# A nanobody against ribonuclease VapC

The target is the bacterial ribonuclease VapC.

Target sequence: MSFLLDTNVVSELRKPARRADPHVRSWVASRRPSDLYLSVITILEVERGIASLDRRDHIQAQRLQSWLDEQLLDAFAGRILPIDLAAARRAARLHVPDPRPERDALIAATATVNGLTVVTRNTRDFAVLGVAVVNPWESTPR

Starting nanobody, numbered sequentially along its chain: DVQLQASGGGSVQAGGSLRLSCVASQNIEDFYSVGWYRQVPGSQRERVALIDVLGIRYAGSVEGRFTISRDNAKNSIYLQMNNLKPEDSAVYYCRAAGDDSYWGQGTQVTVSS

The predicted pose of the binder on its target:
Amino acid sequence: MSFLLDTNVVSELRKPARRADPHVRSWVASRRPSDLYLSVITILEVERGIASLDRRDHIQAQRLQSWLDEQLLDAFAGRILPIDLAAARRAARLHVPDPRPERDALIAATATVNGLTVVTRNTRDFAVLGVAVVNPWESTPR
Amino acid sequence: DVQLQASGGGSVQAGGSLRLSCVASQNIEDFYSVGWYRQVPGSQRERVALIDVLGIRYAGSVEGRFTISRDNAKNSIYLQMNNLKPEDSAVYYCRAAGDDSYWGQGTQVTVSS
């Protein structure tokens, strides 16, 4: 029972406890950290967002960079999954017959080849890709 | 504006213990992370311990000897330091990280051999 966290879940972890969705925080807190994984695509998306923000608010971008480097990467050290050959081959197939957003295909393929459940707010986008999905915003206490 | 007041430092012999406290001026649940850092003169601050939603993490040099905890009702963060070594001598700073990072003023820990 291991999970691949989509970027929207990771964004919730950055929020202060009082401002984060309580269902998401409770869901994450109920898991062993060793069962939680990230895709390298999430790191790409976070880093891209920081670089974009840096063009208009350098101080805030530095704050987000510090969070990424000092907390997120540390917390998931050894559990950030690459797009390897198996994932890339699987992701290519997900575009047929209907092309999909590239990020969704890569994340779903990574989850599938590693036997992981995708954790995301966007359950429809991932369910059509044939991967197991959990929406922690809709979770109930045990 | 958040203020953090650190206390509990002092001088001890190697093998001794100290307990650091840090009181925040507002609810520490307003932050995604709280923790302790230390700095010796001429070096960058290094992380000692932190708490976030994923749990507690320690620097390898202190794991098994130090324990971080928090009391949300008292807006307080603690560091229990056991089996202290001379290399633990430093100024210890608490940190609360949210939209901004806030630092305590520091408390000196001196461990003599």

All structures here are computer models of target and binder together, and every outcome is a prediction from them, not a measurement.

## CDR1 and the surface around Arg18 and Trp67

Round 1 tested D30V/V53W against the starting design, the initial reference. In the binder, CDR1's Asp30 formed a salt bridge with target Arg18, while CDR2's Val53 nestled against target Leu13, Arg25 and Val28. The modelled interaction got far weaker, and the variant could not be placed reliably. Valine cannot pair with a positive charge, and tryptophan may be too large for its site; either could be responsible.

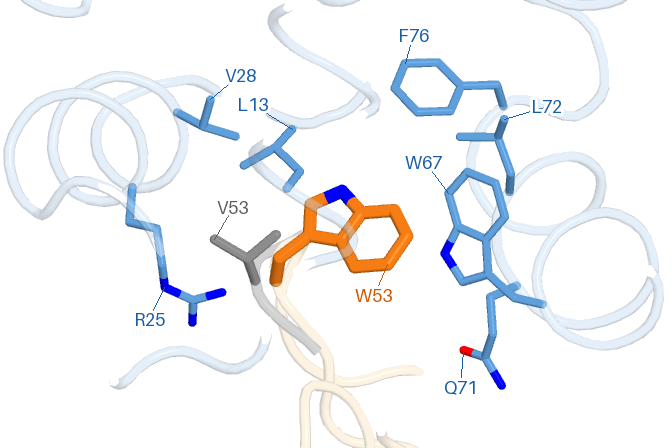
V53W among target Leu13, Arg25, Val28 and Trp67, with the old side chain gray, the new one orange and target residues blue. Here and below, any dashes link polar atoms that lie close in one sampled model; the discussion ignores those that don't recur across predictions.

Round 2 introduced Y32L/D100S. The binder's Tyr32 lay against target Arg14, Trp67 and Gln71, and its CDR3 residue Asp100 made a salt bridge with target Arg63. Computed binding went down sharply, leaving no dependable structure. Losing a broad ring, a charge pair or both may explain this.

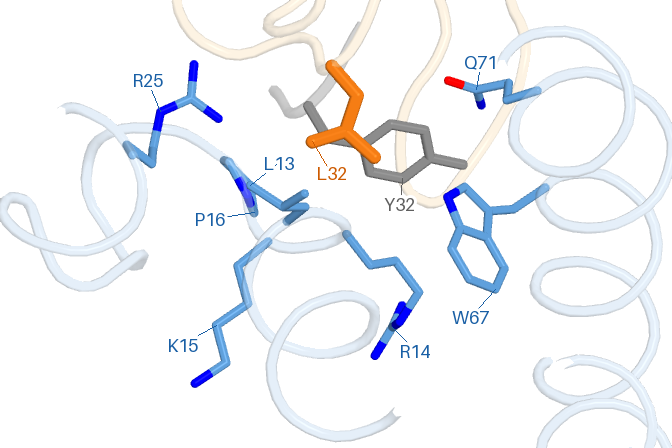
Y32L beside target Arg14, Trp67 and Gln71.

Round 3 combined Y32I/D52S, replacing the same tyrosine and the CDR2 aspartate that hydrogen-bonded to target Gln71. The variant came out behind in the prediction. Ile32 met target Arg14 and Pro16 but not Trp67 or Gln71, and Ser52 only grazed Gln71. The binder's Leu54 and Arg57 gained packing against target Ala75 and Asp74, respectively, which apparently did not compensate.

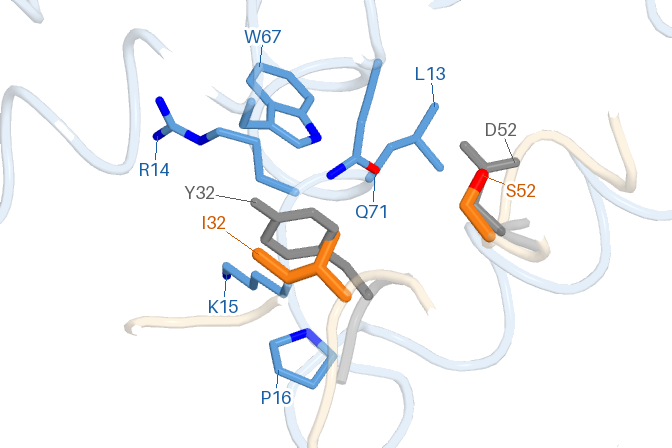
Y32I/D52S near target Arg14, Pro16, Trp67 and Gln71.

In round 4, E29L/F31S changed two peripheral CDR1 residues: Glu29 brushed target Pro16, Ala17 and Arg18, and Phe31 brushed Pro16. The model scored far below the reference and had no trustworthy placement. Such light contacts do not explain the loss, though Phe31 might support the loop's shape.

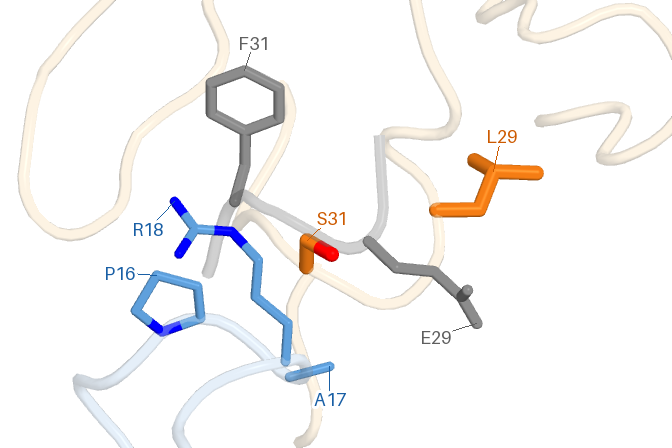
E29L/F31S near target Pro16, Ala17 and Arg18.

Round 5 tried D30V/R95H. The binder's Asp30 paired with target Arg18, and its CDR3 residue Arg95 with target Glu70. The modelled interaction became much weaker, with the binder's position uncertain. Neither valine nor a mostly neutral histidine would be expected to preserve those salt bridges. D30V also appeared in round 1, making it a suspect, but it was never tested alone.

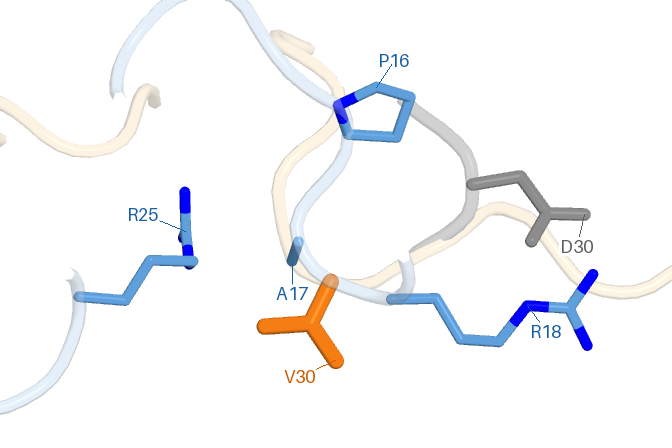
D30V near target Pro16 and Arg18, with the variant laid onto the earlier design's pose.

## The CDR3 aspartates and the edge of CDR1

Round 6 made R57Y/D99F. In CDR2, Arg57 formed a salt bridge with target Asp74 and leaned on Ala75; in CDR3, Asp99 just reached target Arg63. This pair fell far behind in the prediction and gave no reliable complex. Losing the positive charge opposite Asp74 is a plausible cause, though the phenylalanine may also have fitted poorly.

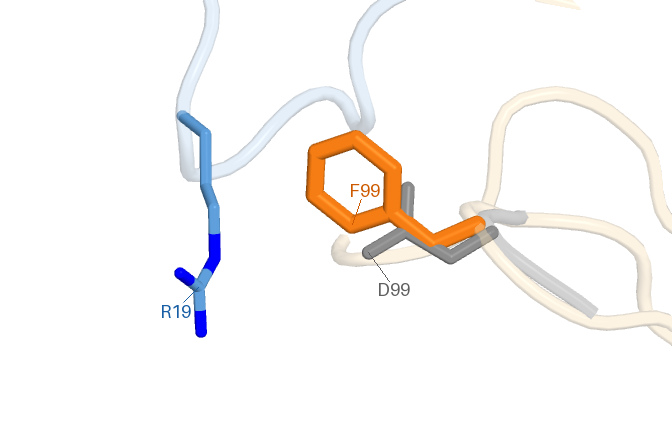
D99F near target Arg19, with the variant laid onto the earlier design's pose.

Round 7 brought E29W/D100Y, replacing the glutamate that skimmed target residues 16 to 18 and the aspartate paired with target Arg63. Computed binding went down. Trp29 made a backbone-to-backbone hydrogen bond with target Ala17, and Tyr100 rested against Arg63. Packing there was probably a poor trade for the salt bridge.

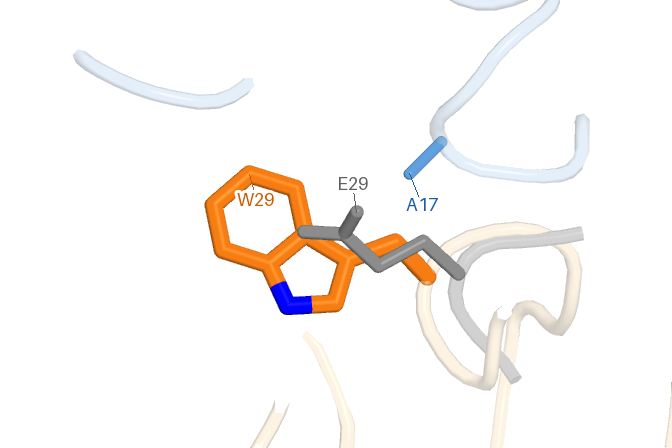
E29W beside target Ala17.

Round 8 tested N27D/D100E. CDR1's Asn27 had only a glancing contact with target Arg18, while Asp100 held the salt bridge to target Arg63. The prediction was about level with the reference, which stayed in place. Asp27 found no steady partner, and Glu100 both lay along Arg63 and kept the bridge. With rounds 2 and 7, this suggests that negative charge matters more than exact length at position 100.

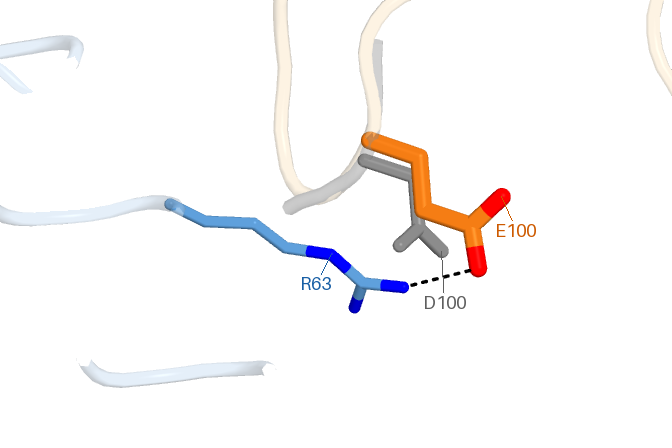
D100E beside target Arg63.

In round 9, F31A/D99G trimmed two binder side chains that lightly touched target Pro16 and Arg63, respectively. The modelled interaction got far weaker, and no convincing arrangement emerged. The contacts offer little explanation. Shrinking Phe31, as in round 4, or adding a flexible glycine may have unsettled a loop.

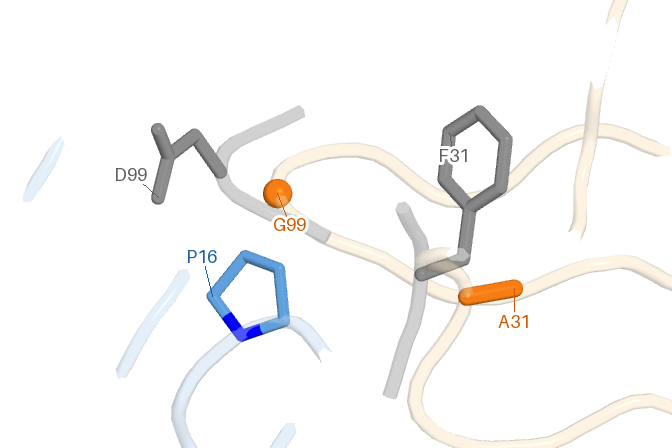
F31A/D99G, with target Pro16 drawn.

## Position 32 and the face from Arg63 to Phe76

Round 10 introduced Y32H/L54A. Tyr32 sat against target Arg14, Trp67 and Gln71, and CDR2's Leu54 against target Phe76. The model scored well below the reference, without a credible docking position. Histidine is a smaller, more polar ring and alanine has little reach, so both may have given up hydrophobic contact.

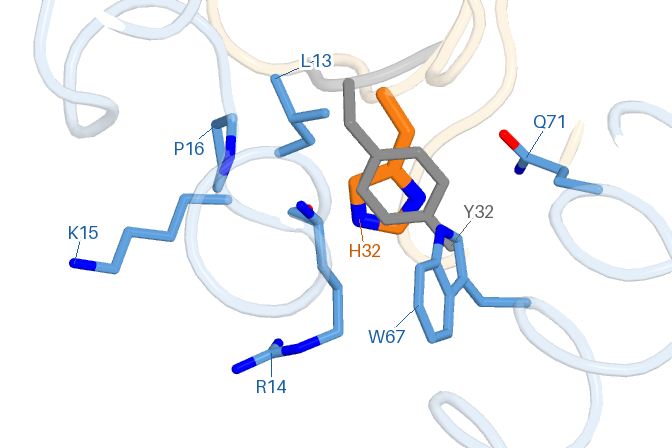
Y32H beside target Arg14, Trp67 and Gln71.

Round 11 paired Y32F/G98S, changing that tyrosine again along with a CDR3 glycine that had no steady target contact. Computed binding went up, and this design became the reference. The binder shifted: Phe32 now lay against target Trp67, Gln71 and Leu72, while Ser98 grazed Trp67 and Gln71. Binder Asp30 gained contact with target Pro16, and binder Leu54 with target Pro33 and Ala75. Meanwhile, the binder's Val53 left target Arg25 and its Arg57 left Ala75.

Without the hydroxyl, the ring may have settled better into a largely hydrophobic site. A need for a large, nonpolar ring would also fit the leucine, isoleucine and histidine results, although Ser98 may share the credit.

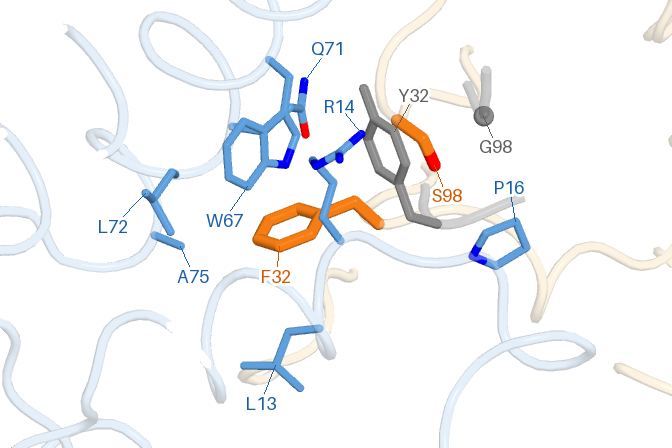
Y32F/G98S near target Trp67, Gln71 and Leu72.

Round 12 applied D52N/D99M to this new reference. In the shifted pose, Asp52 merely brushed target Ala75, whereas Asp99 formed a salt bridge with target Arg14 and a hydrogen bond with Gln60. The modelled interaction got stronger, and both substitutions were carried forward. Asn52 still only brushed Ala75, but Met99 lay across target Arg63, Leu64 and Trp67.

Methionine's flexible, nonpolar chain may suit this patch better than a charge, and it can adapt in ways that round 6's phenylalanine could not. Neutralizing position 52 near the target's acidic Asp74 may also have helped.

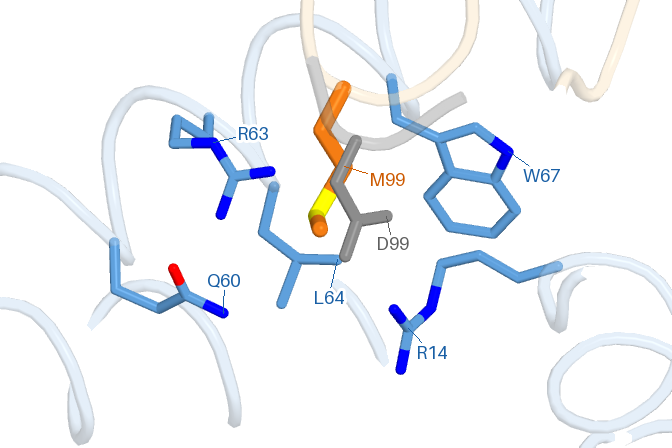
D99M among target Arg14, Gln60, Arg63, Leu64 and Trp67.

Round 13 tried R57K/R95Y, replacing the binder arginines that formed salt bridges with target Asp74 and Glu70, respectively. The variant came out ahead in the prediction and took over as the reference. Lys57 kept the bridge to Asp74 and added a hydrogen bond to its backbone. Tyr95 traded the Glu70 bridge for a hydrogen bond with target Gln71, and binder Met99 lost contact with target Trp67.

Unlike round 6's tyrosine, lysine preserved the positive charge at position 57. The Glu70 bridge appears dispensable here, but the two substitutions' contributions cannot be separated.

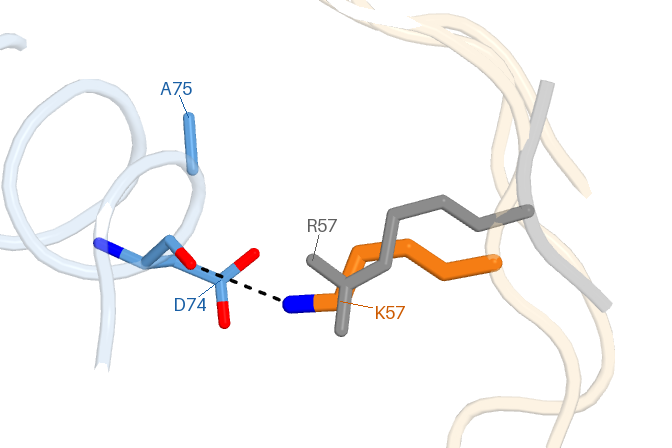
R57K beside target Asp74 and Ala75.

## CDR1 opposite Gln71 and Arg18

Round 14 made E29D/S33L. The binder's Glu29 now skimmed target Ala17 and Arg25, and its Ser33 hydrogen-bonded to target Gln71. Computed binding dropped steeply, and the binder's placement became uncertain. S33L is the likelier cause, since leucine's side chain cannot hydrogen-bond and needs more room than serine's.

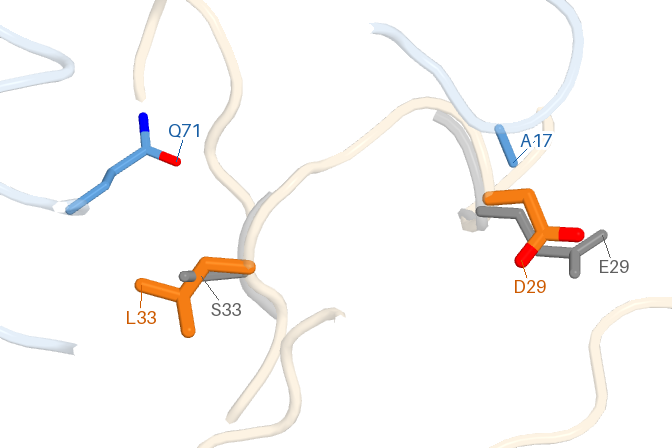
E29D/S33L near target Ala17 and Gln71.

Round 15 tested D30M/S33L. Asp30 touched target Pro16 and paired with Arg18, while Ser33 held its bond to target Gln71. The model scored far below the reference, with no reliable structure. The result adds to the suspicion of S33L, though methionine would also remove the Arg18 salt bridge.

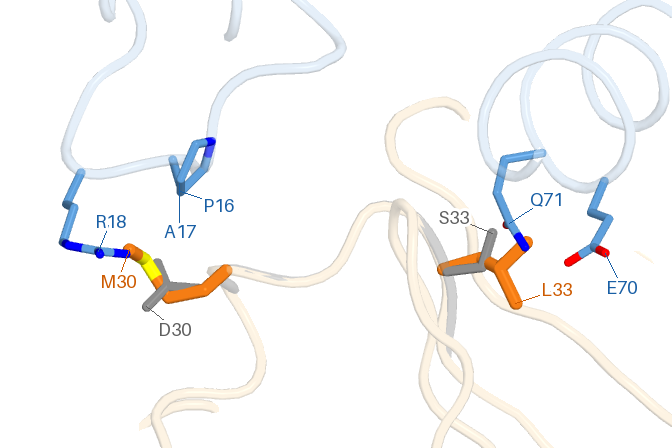
D30M/S33L near target Pro16, Arg18 and Gln71, with the variant laid onto the earlier design's pose.

## The interface as a whole

The best design was that of round 13, carrying Y32F/D52N/R57K/R95Y/G98S/D99M. It came out far ahead of the start in the prediction, with a confidently modelled interface.

Final sequence: DVQLQASGGGSVQAGGSLRLSCVASQNIEDFFSVGWYRQVPGSQRERVALINVLGIKYAGSVEGRFTISRDNAKNSIYLQMNNLKPEDSAVYYCYAASMDSYWGQGTQVTVSS

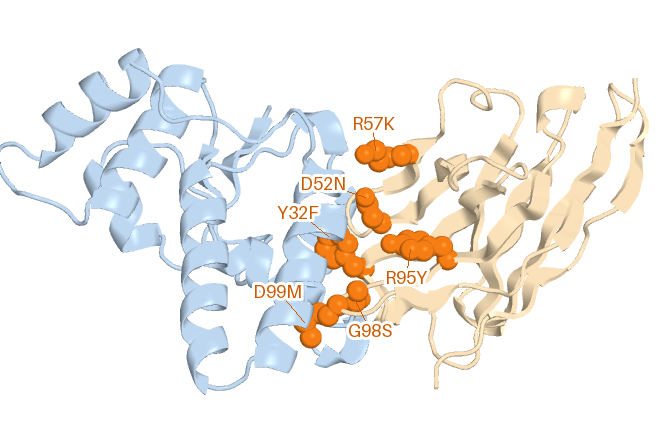
The final complex, with the target pale blue, the binder pale orange and side chains that differ from the start shown as orange spheres.

The predictions favor a hydrophobic center on the binder. Phenylalanine at 32 ended up against target Leu13, Trp67, Gln71 and Ala75. Around it, a compact valine at 53 met target Leu13, leucine at 54 covered target Pro33, Ala75 and Phe76, and a flexible methionine at 99 lay on target Arg63 and Leu64. For hydrogen bonds to target Gln71, the models favor a small serine at 33 and tyrosine at 95.

They also favor complementary charges around that center: acidic binder residues at 30 and 100 for target Arg18 and Arg63, and basic ones for target Asp74, supplied by Lys57 and the untested framework residue Arg47.

The predictions argue against removing those charges, putting an aliphatic or more polar residue at 32, enlarging 33 or 53, and shrinking 31 or 54. Because every substitution was tested with a partner, each of these preferences remains an inference.